The target is an ADF-H domain-containing protein from sordariomyceta, possibly a single domain of it: MLGCHHPSAMNGLDAPEIAAAYEAVRSDKDTTNWLLVSHAAGSGQKLTLSRTGSGGVAELSSALDDAQVQYGYARVEYANDKESRRVKFVLVVWIGEGTGVMRKARVSVESGDVKRALAHHSIAVTASDRADLDEGDLVARLRKVGGADYNGGRG

The starting design is an 83-residue minibinder: MFKEMYSLLEEAKFIESLQDKHNFIIDFMMGLRENKAKGLLSKAERKILKRALRQFILDYKKELGGRKDPEIDETLRQVDAFQ

Computed backbone of the complex, before any changes:
């Protein structure tokens, strides 16, 4: 019974437009470098693609809404050393300070589904303050994890 | 409101990480208190949700396998005192 009841199949994450945006952010040939997944109509359980962009983590950060839970996925490029650059992907679990408590409680269930749908990421960052998404700080964190893949499920 | 909260407890059984279960327990108990204060839950509904949350906490503690989580221990006391 419970095995037929996987939340991701019921919450909109299988939408083609989310898959297309995810592939665009991952592509070296597409200028799109972030996407934002939000709840439809600002309420309810259904997740939908709300925005994409090419302005990096700073643009993603400015698009976040203090009254919502939102999920960002961003391509971050930085100099690894004098001759090489690295591309890494960051998942952002945004919990706006104005978010209602039942929406916050759902994050623990919902974020697992999002992490599986946007599976290729080096770190997941939970944030309620845009300062937590400073690109320099994110790069520092990415350097610390090196080439190690994170195995999912950082809530 | 009752149906939404009960459904969320059922979905929470599929949470994989202990940290997410911890956060869920804290947030759900907070929601239970708020929704009682707003008059959105009958006494019978609160009893059902309280019992289900208590069972979720006990299952979480089994998964801890002897590790301590004082914040959840406090939450369990709050659940037991909750009316």
């Amino acid at each position: 019974m419970l095995g037929c009841h996987h939340p991701s199949a019921m919450n909109g994450l299988d939408a083609p437009e989310i898959a297309a945006a995810y592939e665009a952010v991952r592509s070296d040939k597409d200028t799109t470098n972030w996407l934002l997944v939000s709840h439809a109509a600002g309420s309810g359980q259904k997740l939908t693609l709300s925005r994409t962009g090419s302005g990096g983590v700073a643009e993603l950060s400015s698009a976040l809404d203090d009254a919502q839970v939102q999920y960002g996925y961003a391509r971050v490029e930085y100099a690894n050393d004098k001759e090489s650059r690295r591309v890494k992907f960051v998942l952002v679990v945004w919990i706006g300070e104005g978010t209602g408590v039942m929406r916050k409680a759902r994050v623990s269930v919902e974020s697992g589904d999002v992490k599986r749908a946007l599976a290729h990421h080096s770190i997941a960052v939970t944030a309620s303050d845009r300062a937590d998404l400073d690109e320099g700080d994110l790069v520092a964190r990415l350097r610390k994890v090196g080439g190690a893949d994170y195995n999912g499920g950082r809530g | 409101m009752f149906k939404e909260m009960y459904s969320l407890l059922e979905e929470a059984k599929f949470i994989e990480s202990l940290q997410d279960k911890h956060n869920f327990i804290i947030d759900f108990m907070m929601g239970l208190r708020e929704n009682k204060a707003k008059g959105l839950l009958s006494k019978a509904e609160r009893k059902i949700l309280k019992r289900a949350l208590r069972q979720f906490i006990l299952d979480y503690k089994k998964e801890l396998g002897g590790r301590k989580d004082p914040e959840i221990d406090e939450t369990l006391r709050q659940v037991d005192a909750f009316q």

The site is a largely helical stretch of the target from V101 to R116, with the N-terminal loop nearby. It offers nonpolar side chains (V101, M102, A105, V109), serines (S108, S111) and positive charges (K104, R106, K115, R116). The binder faces it with its first two helices and the loop between them. All structures and binding outcomes here are computed predictions, with no affinity measurements behind them.

The first trial makes G31W in the binder's second helix, where glycine only grazes the target's V101 and M102. The modelled interface deteriorates sharply. No reliable bound arrangement emerges, probably because the large indole ring cannot fit where the helices approach closely.

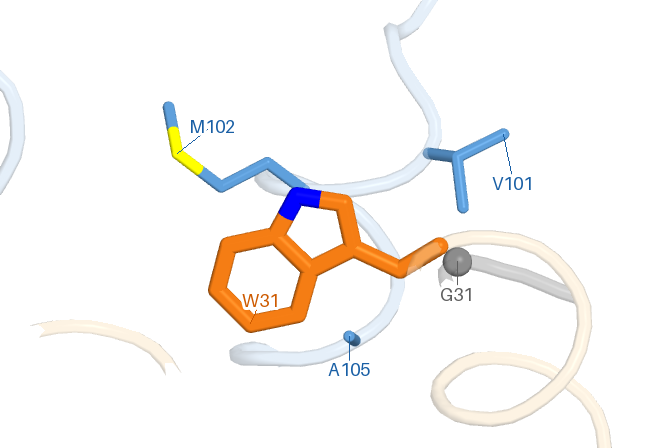
G31W beside target V101, M102 and A105, with the old side chain gray, the new one orange and target residues blue. Only one of the repeated predictions is pictured each time, with dashes for its possible hydrogen bonds; the text goes by what most predictions agree on, which may be fewer bonds.

Trial 2 introduces D27I in the same helix, replacing an aspartate that rests against target K104 and A105. This is predicted to boost binding, and the variant becomes the best design so far. Isoleucine keeps those contacts and reaches V101, plausibly covering more nonpolar surface. Binder D20 also settles against target S108 and gains a hydrogen bond to S111.

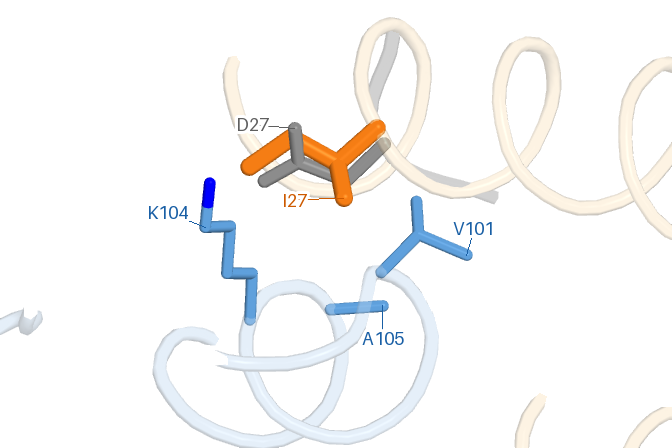
D27I with target V101, K104 and A105.

Trial 3 combines E16D, at a loop glutamate that forms a salt bridge with target R116, and G31A, at the glycine near V101 and M102. The predicted effect is neutral, so neither is kept. Aspartate preserves the bridge, alanine meets V101, and binder E4 gains M102. These gains may be offset elsewhere, as binder D20 loses its bond to S111 and F24 leaves A105 and V109.

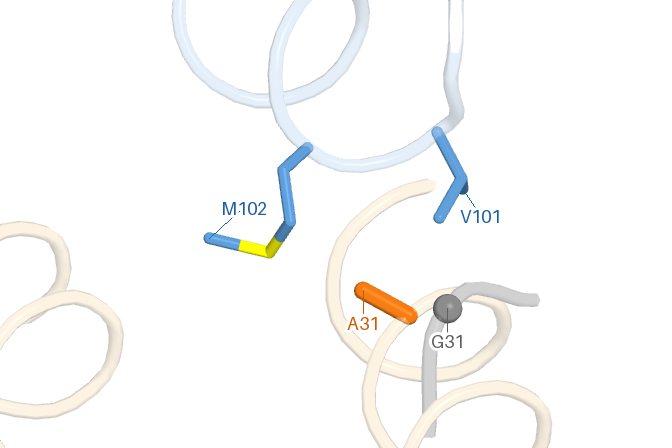
G31A with target V101 and M102.

In trial 4, I15Q replaces the loop isoleucine lying against target S108 and V109. The predicted effect is strongly negative. Glutamine still touches V109 and forms a hydrogen bond to S108, but binder D20 loses its hold on S108 and S111. The branched nonpolar side chain may be needed to seat the loop and the start of the second helix.

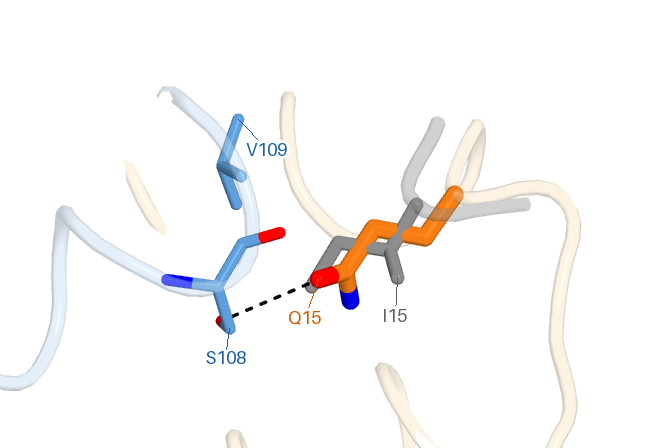
I15Q with target S108 and V109.

Trial 5 pairs E11L with I27E. In the first helix, E11 forms a salt bridge with target R106, hydrogen-bonds to S8 and touches V109, while I27 covers V101, K104 and A105. The modelled interface deteriorates severely, leaving no dependable placement. Removing a charge pair and putting a long acid over nonpolar surface could each be responsible.

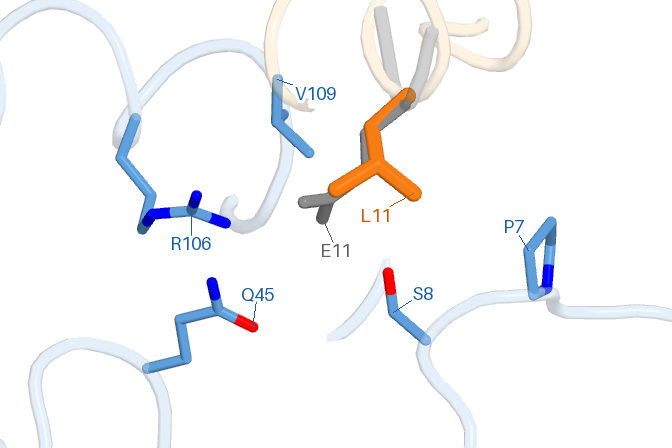
E11L laid onto the earlier design's pose, with target P7, S8, Q45, R106 and V109.

Trial 6 changes that same glutamate through E11N and adds E34R, at a second-helix residue only just reaching target V101. Together they are predicted to diminish binding greatly. R34 lies against V101, but N11 merely brushes P7 and V109, and binder D20 loses contacts with S108 and S111. Loss of the R106 bridge is a likely cause, although an added positive charge may also suit this basic site poorly.

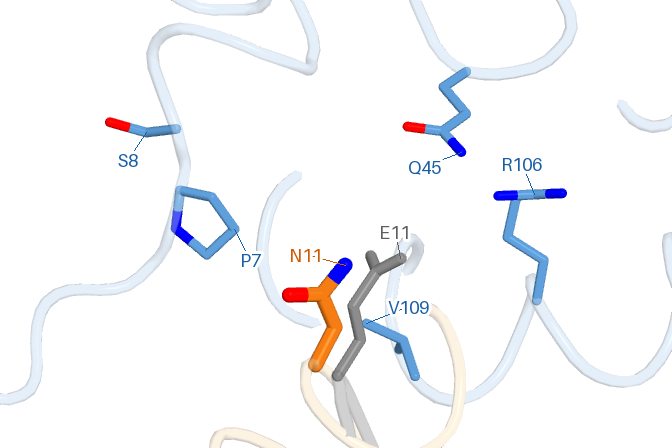
E11N with target P7, S8, Q45, R106 and V109.

In trial 7, E11P replaces the partner of target R106, and A12F enlarges a neighbour in faint contact with V109. The predicted effect is heavily negative, and the binder cannot be placed with confidence. Proline removes the charge and tends to disrupt helices, while phenylalanine may crowd the interface. Their contributions cannot be separated.

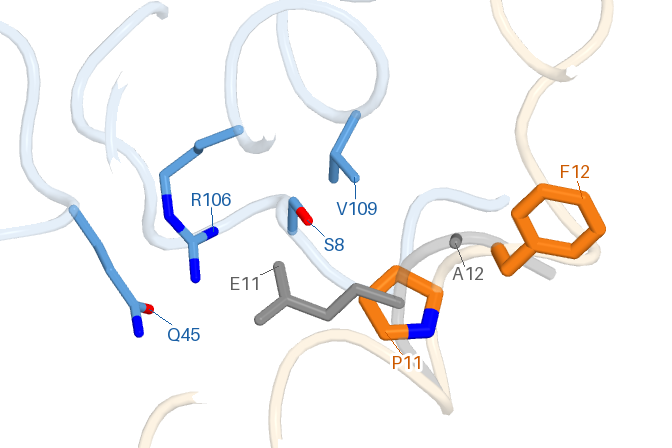
E11P and A12F laid onto the earlier design's pose, with target S8, Q45, R106 and V109.

Trial 8 makes F14W, at a first-helix ring that leans on target P7. The modelled interface is about as good as before, and the mutation is set aside. Tryptophan reaches H6 as well as P7, while binder D20 loses its bond to S111. There seems to be room for a larger ring here, but little reward.

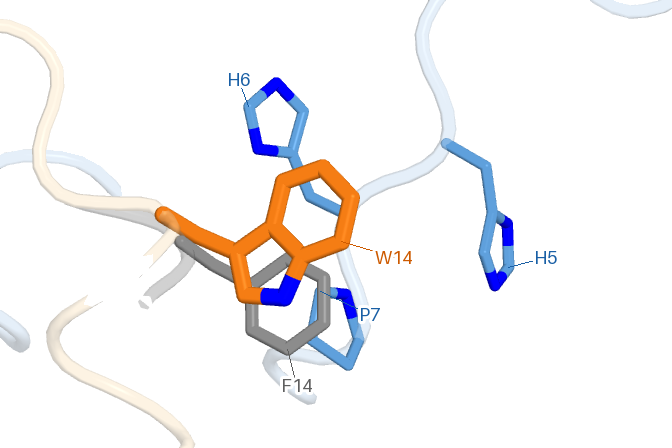
F14W with target H5, H6 and P7.

Trial 9 revisits G31A, at the glycine skimming target V101 and M102, now with L53F in the third helix, where leucine has no lasting target contact. The modelled interface improves, and both mutations join D27I in the best design so far. A31 meets V101 and binder E4 gains M102, although D20 loses contacts with S108 and S111 and F24 leaves A105. F53 also stays clear of the target. Alanine may fill a small gap and steady the helix, and phenylalanine may adjust the binder's own packing, but neither is tested alone.

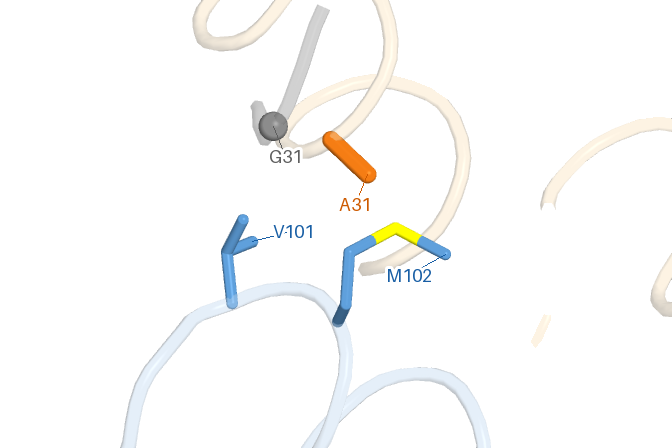
G31A with target V101 and M102.

Trial 10 introduces L8Q, at a first-helix leucine set against target A105 and R106. This is predicted to diminish binding drastically. No convincing complex forms, suggesting that the alanine methyl and the arginine's hydrocarbon stem need a nonpolar partner, which an amide cannot provide.

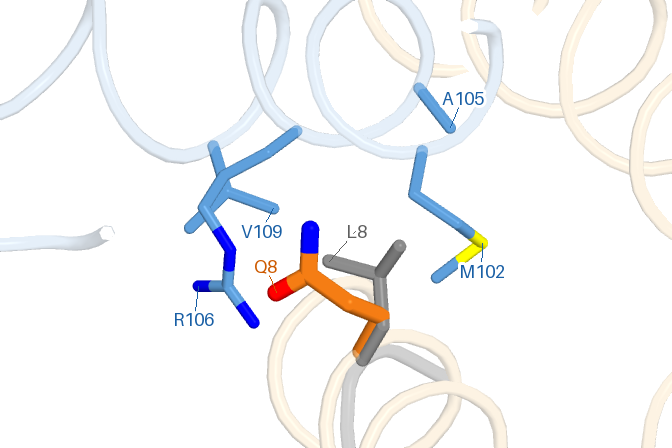
L8Q laid onto the earlier design's pose, with target M102, A105, R106 and V109.

In trial 11, A31M and E34L replace neighbouring residues on the second helix, both touching target V101. The modelled interface deteriorates markedly, and the binding position becomes uncertain. Methionine may overfill position 31, as tryptophan apparently does, though loss of the glutamate could also matter.

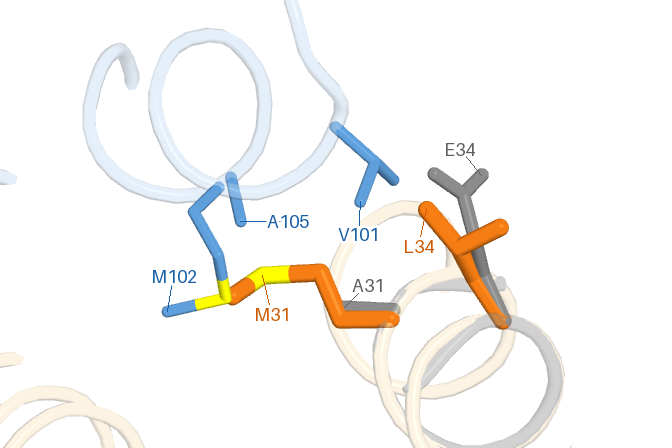
A31M and E34L laid onto the earlier design's pose, with target V101, M102 and A105.

Trial 12 makes M30Y, at a second-helix methionine that now scarcely reaches target V101. Predicted binding is essentially unchanged, and methionine stays. Tyrosine makes fuller contact with V101, but extra coverage at this edge apparently adds little.

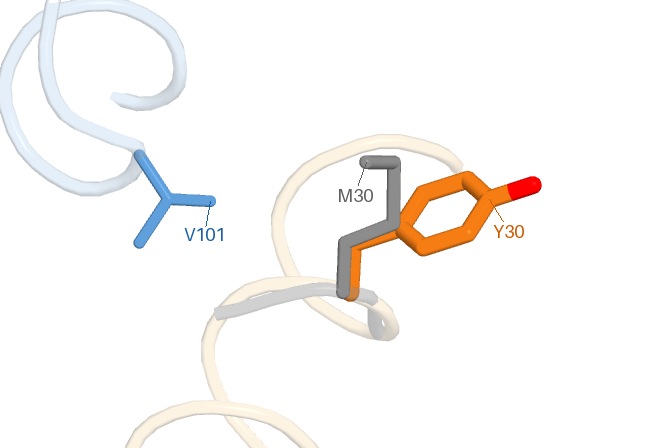
M30Y with target V101.

Trial 13 tests E16D alone, shortening the loop acid paired with target R116. The predicted effect is again neutral, and the best design so far stands. The salt bridge survives, presumably because the loop and the flexible arginine can accommodate either length.

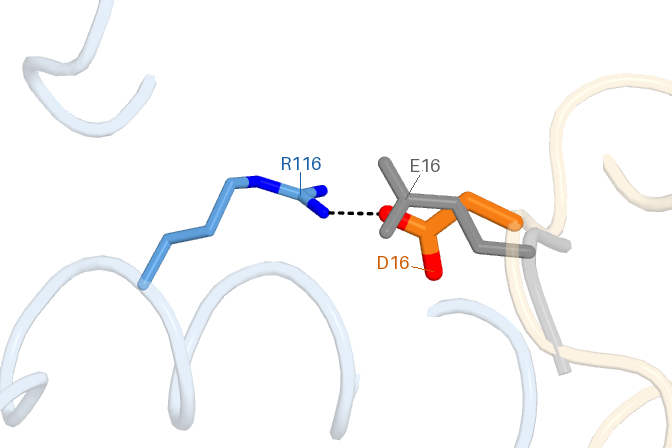
E16D with target R116.

Trial 14 combines E4D and E34N, at glutamates that rest against target M102 and V101, respectively. The predicted effect is severely negative, with no trustworthy model of the complex. Both replacements are shorter and less favorable in helices, so they may weaken the packing or the helices that support it.

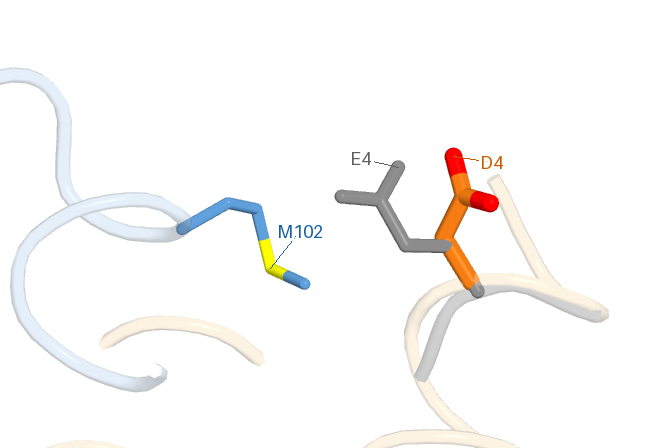
E4D laid onto the earlier design's pose, with target M102.

In trial 15, A31G removes the methyl touching target V101, and N35L replaces a second-helix residue at the fringe of M102. The pair is predicted to diminish binding substantially. G31 only grazes V101 and L35 comes no closer to M102, although binder F24 gains contact with S108. This fits a useful role for alanine, but earlier designs tolerate glycine, so leucine may share responsibility.

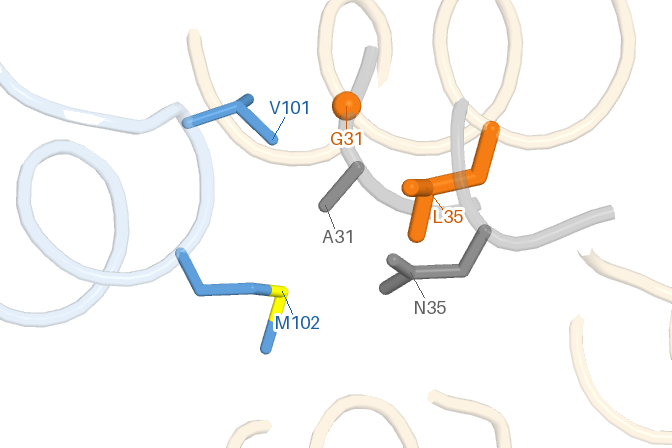
A31G and N35L with target V101 and M102.

Trial 16 brings together M1K and E4L, at the binder's N-terminus and in its first helix, where both original residues contact target M102. The modelled interface deteriorates. Each replacement makes only marginal contact with M102, suggesting that the loss comes from uncovering this methionine. Even the nonpolar leucine does not reproduce the glutamate's fit.

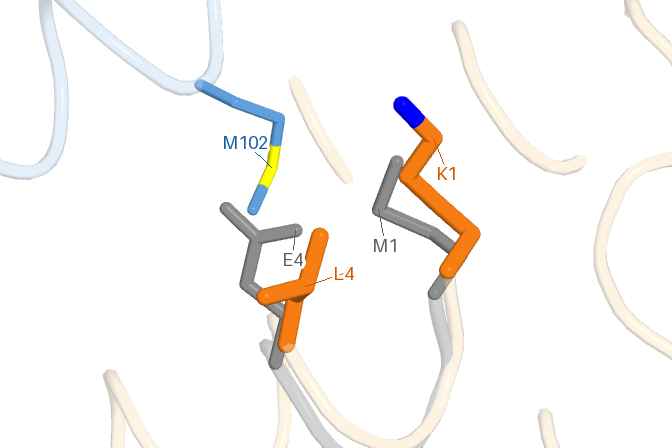
E4L and M1K with target M102.

Trial 17 makes M1A alone, trimming the terminal methionine that lies against target M102. The predicted effect is negative. Alanine makes no sustained target contact, and a new contact between binder F24 and target S108 does not compensate. Together with the lysine variant, this suggests that position 1 needs both reach and nonpolar character.

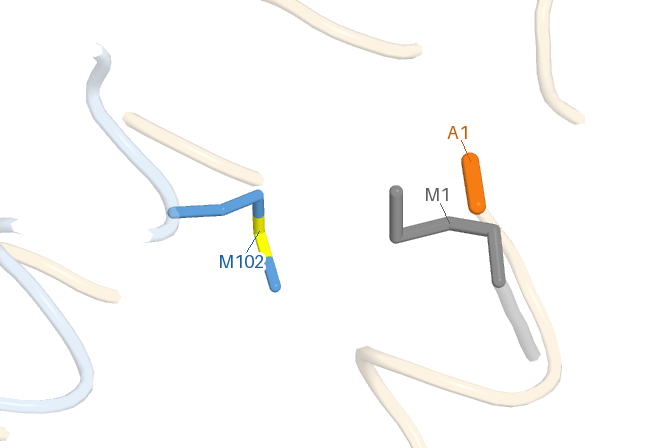
M1A with target M102.

Trial 18 pairs E16D, at the partner of target R116, with I27D, at an isoleucine that now touches K104 and A105 but no longer V101. The combination is predicted to boost binding, and both mutations are kept. D16 retains the salt bridge, and D27 touches the same residues as isoleucine. Since E16D alone is neutral in this background, the gain probably involves the return to aspartate. The contacts do not explain it, though an acid may complement nearby K104 once A31 covers V101.

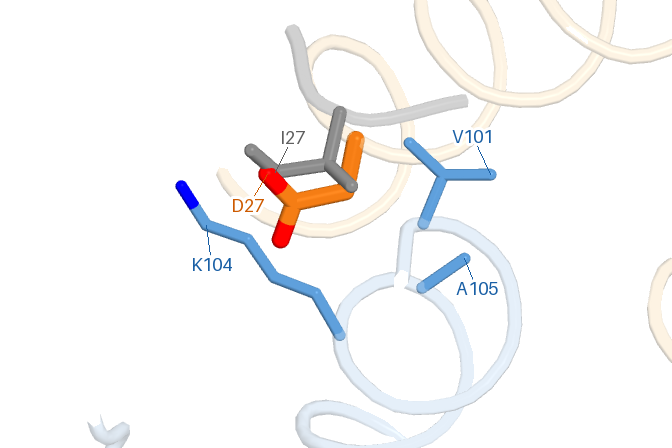
I27D with target V101, K104 and A105.

This variant is the best overall. It carries E16D, G31A and L53F, with position 27 back to its starting residue, and its confidently modelled interface is greatly improved over the start.

Its sequence is: MFKEMYSLLEEAKFIDSLQDKHNFIIDFMMALRENKAKGLLSKAERKILKRAFRQFILDYKKELGGRKDPEIDETLRQVDAFQ

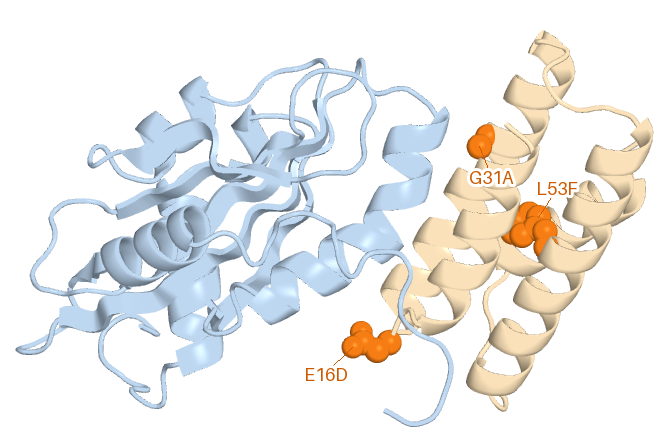
The whole final complex, with the target pale blue, the binder pale orange and side chains that differ from the start as orange spheres.

The predictions favor a binder that covers the target's nonpolar helical face and places acids by the surrounding positive charges. Nonpolar side chains suit binder L8, against target A105 and R106, and I15, against S108 and V109. Target M102 is covered by binder M1, E4 and M5, with a long nonpolar residue preferred at position 1. Position 31 appears to need a small side chain, and alanine fits against target V101, alongside binder E34.

Among the polar contacts, the predictions favor glutamate at binder position 11 for target R106, although it is only ever changed alongside another residue. Either acid serves at position 16 for R116. In the final model, binder D20 pairs with target K115, and both D20 and F24 make backbone hydrogen bonds with S108. Position 27 depends on context, with isoleucine preferred in the starting design and aspartate in the final one.

The changes to avoid, by these predictions, are polar replacements at binder positions 8 and 15, bulk at 31, loss of the acid at 11 and reduced coverage of target M102. Larger rings at 14 and 30 are tolerated, but their added contacts bring no predicted gain in binding.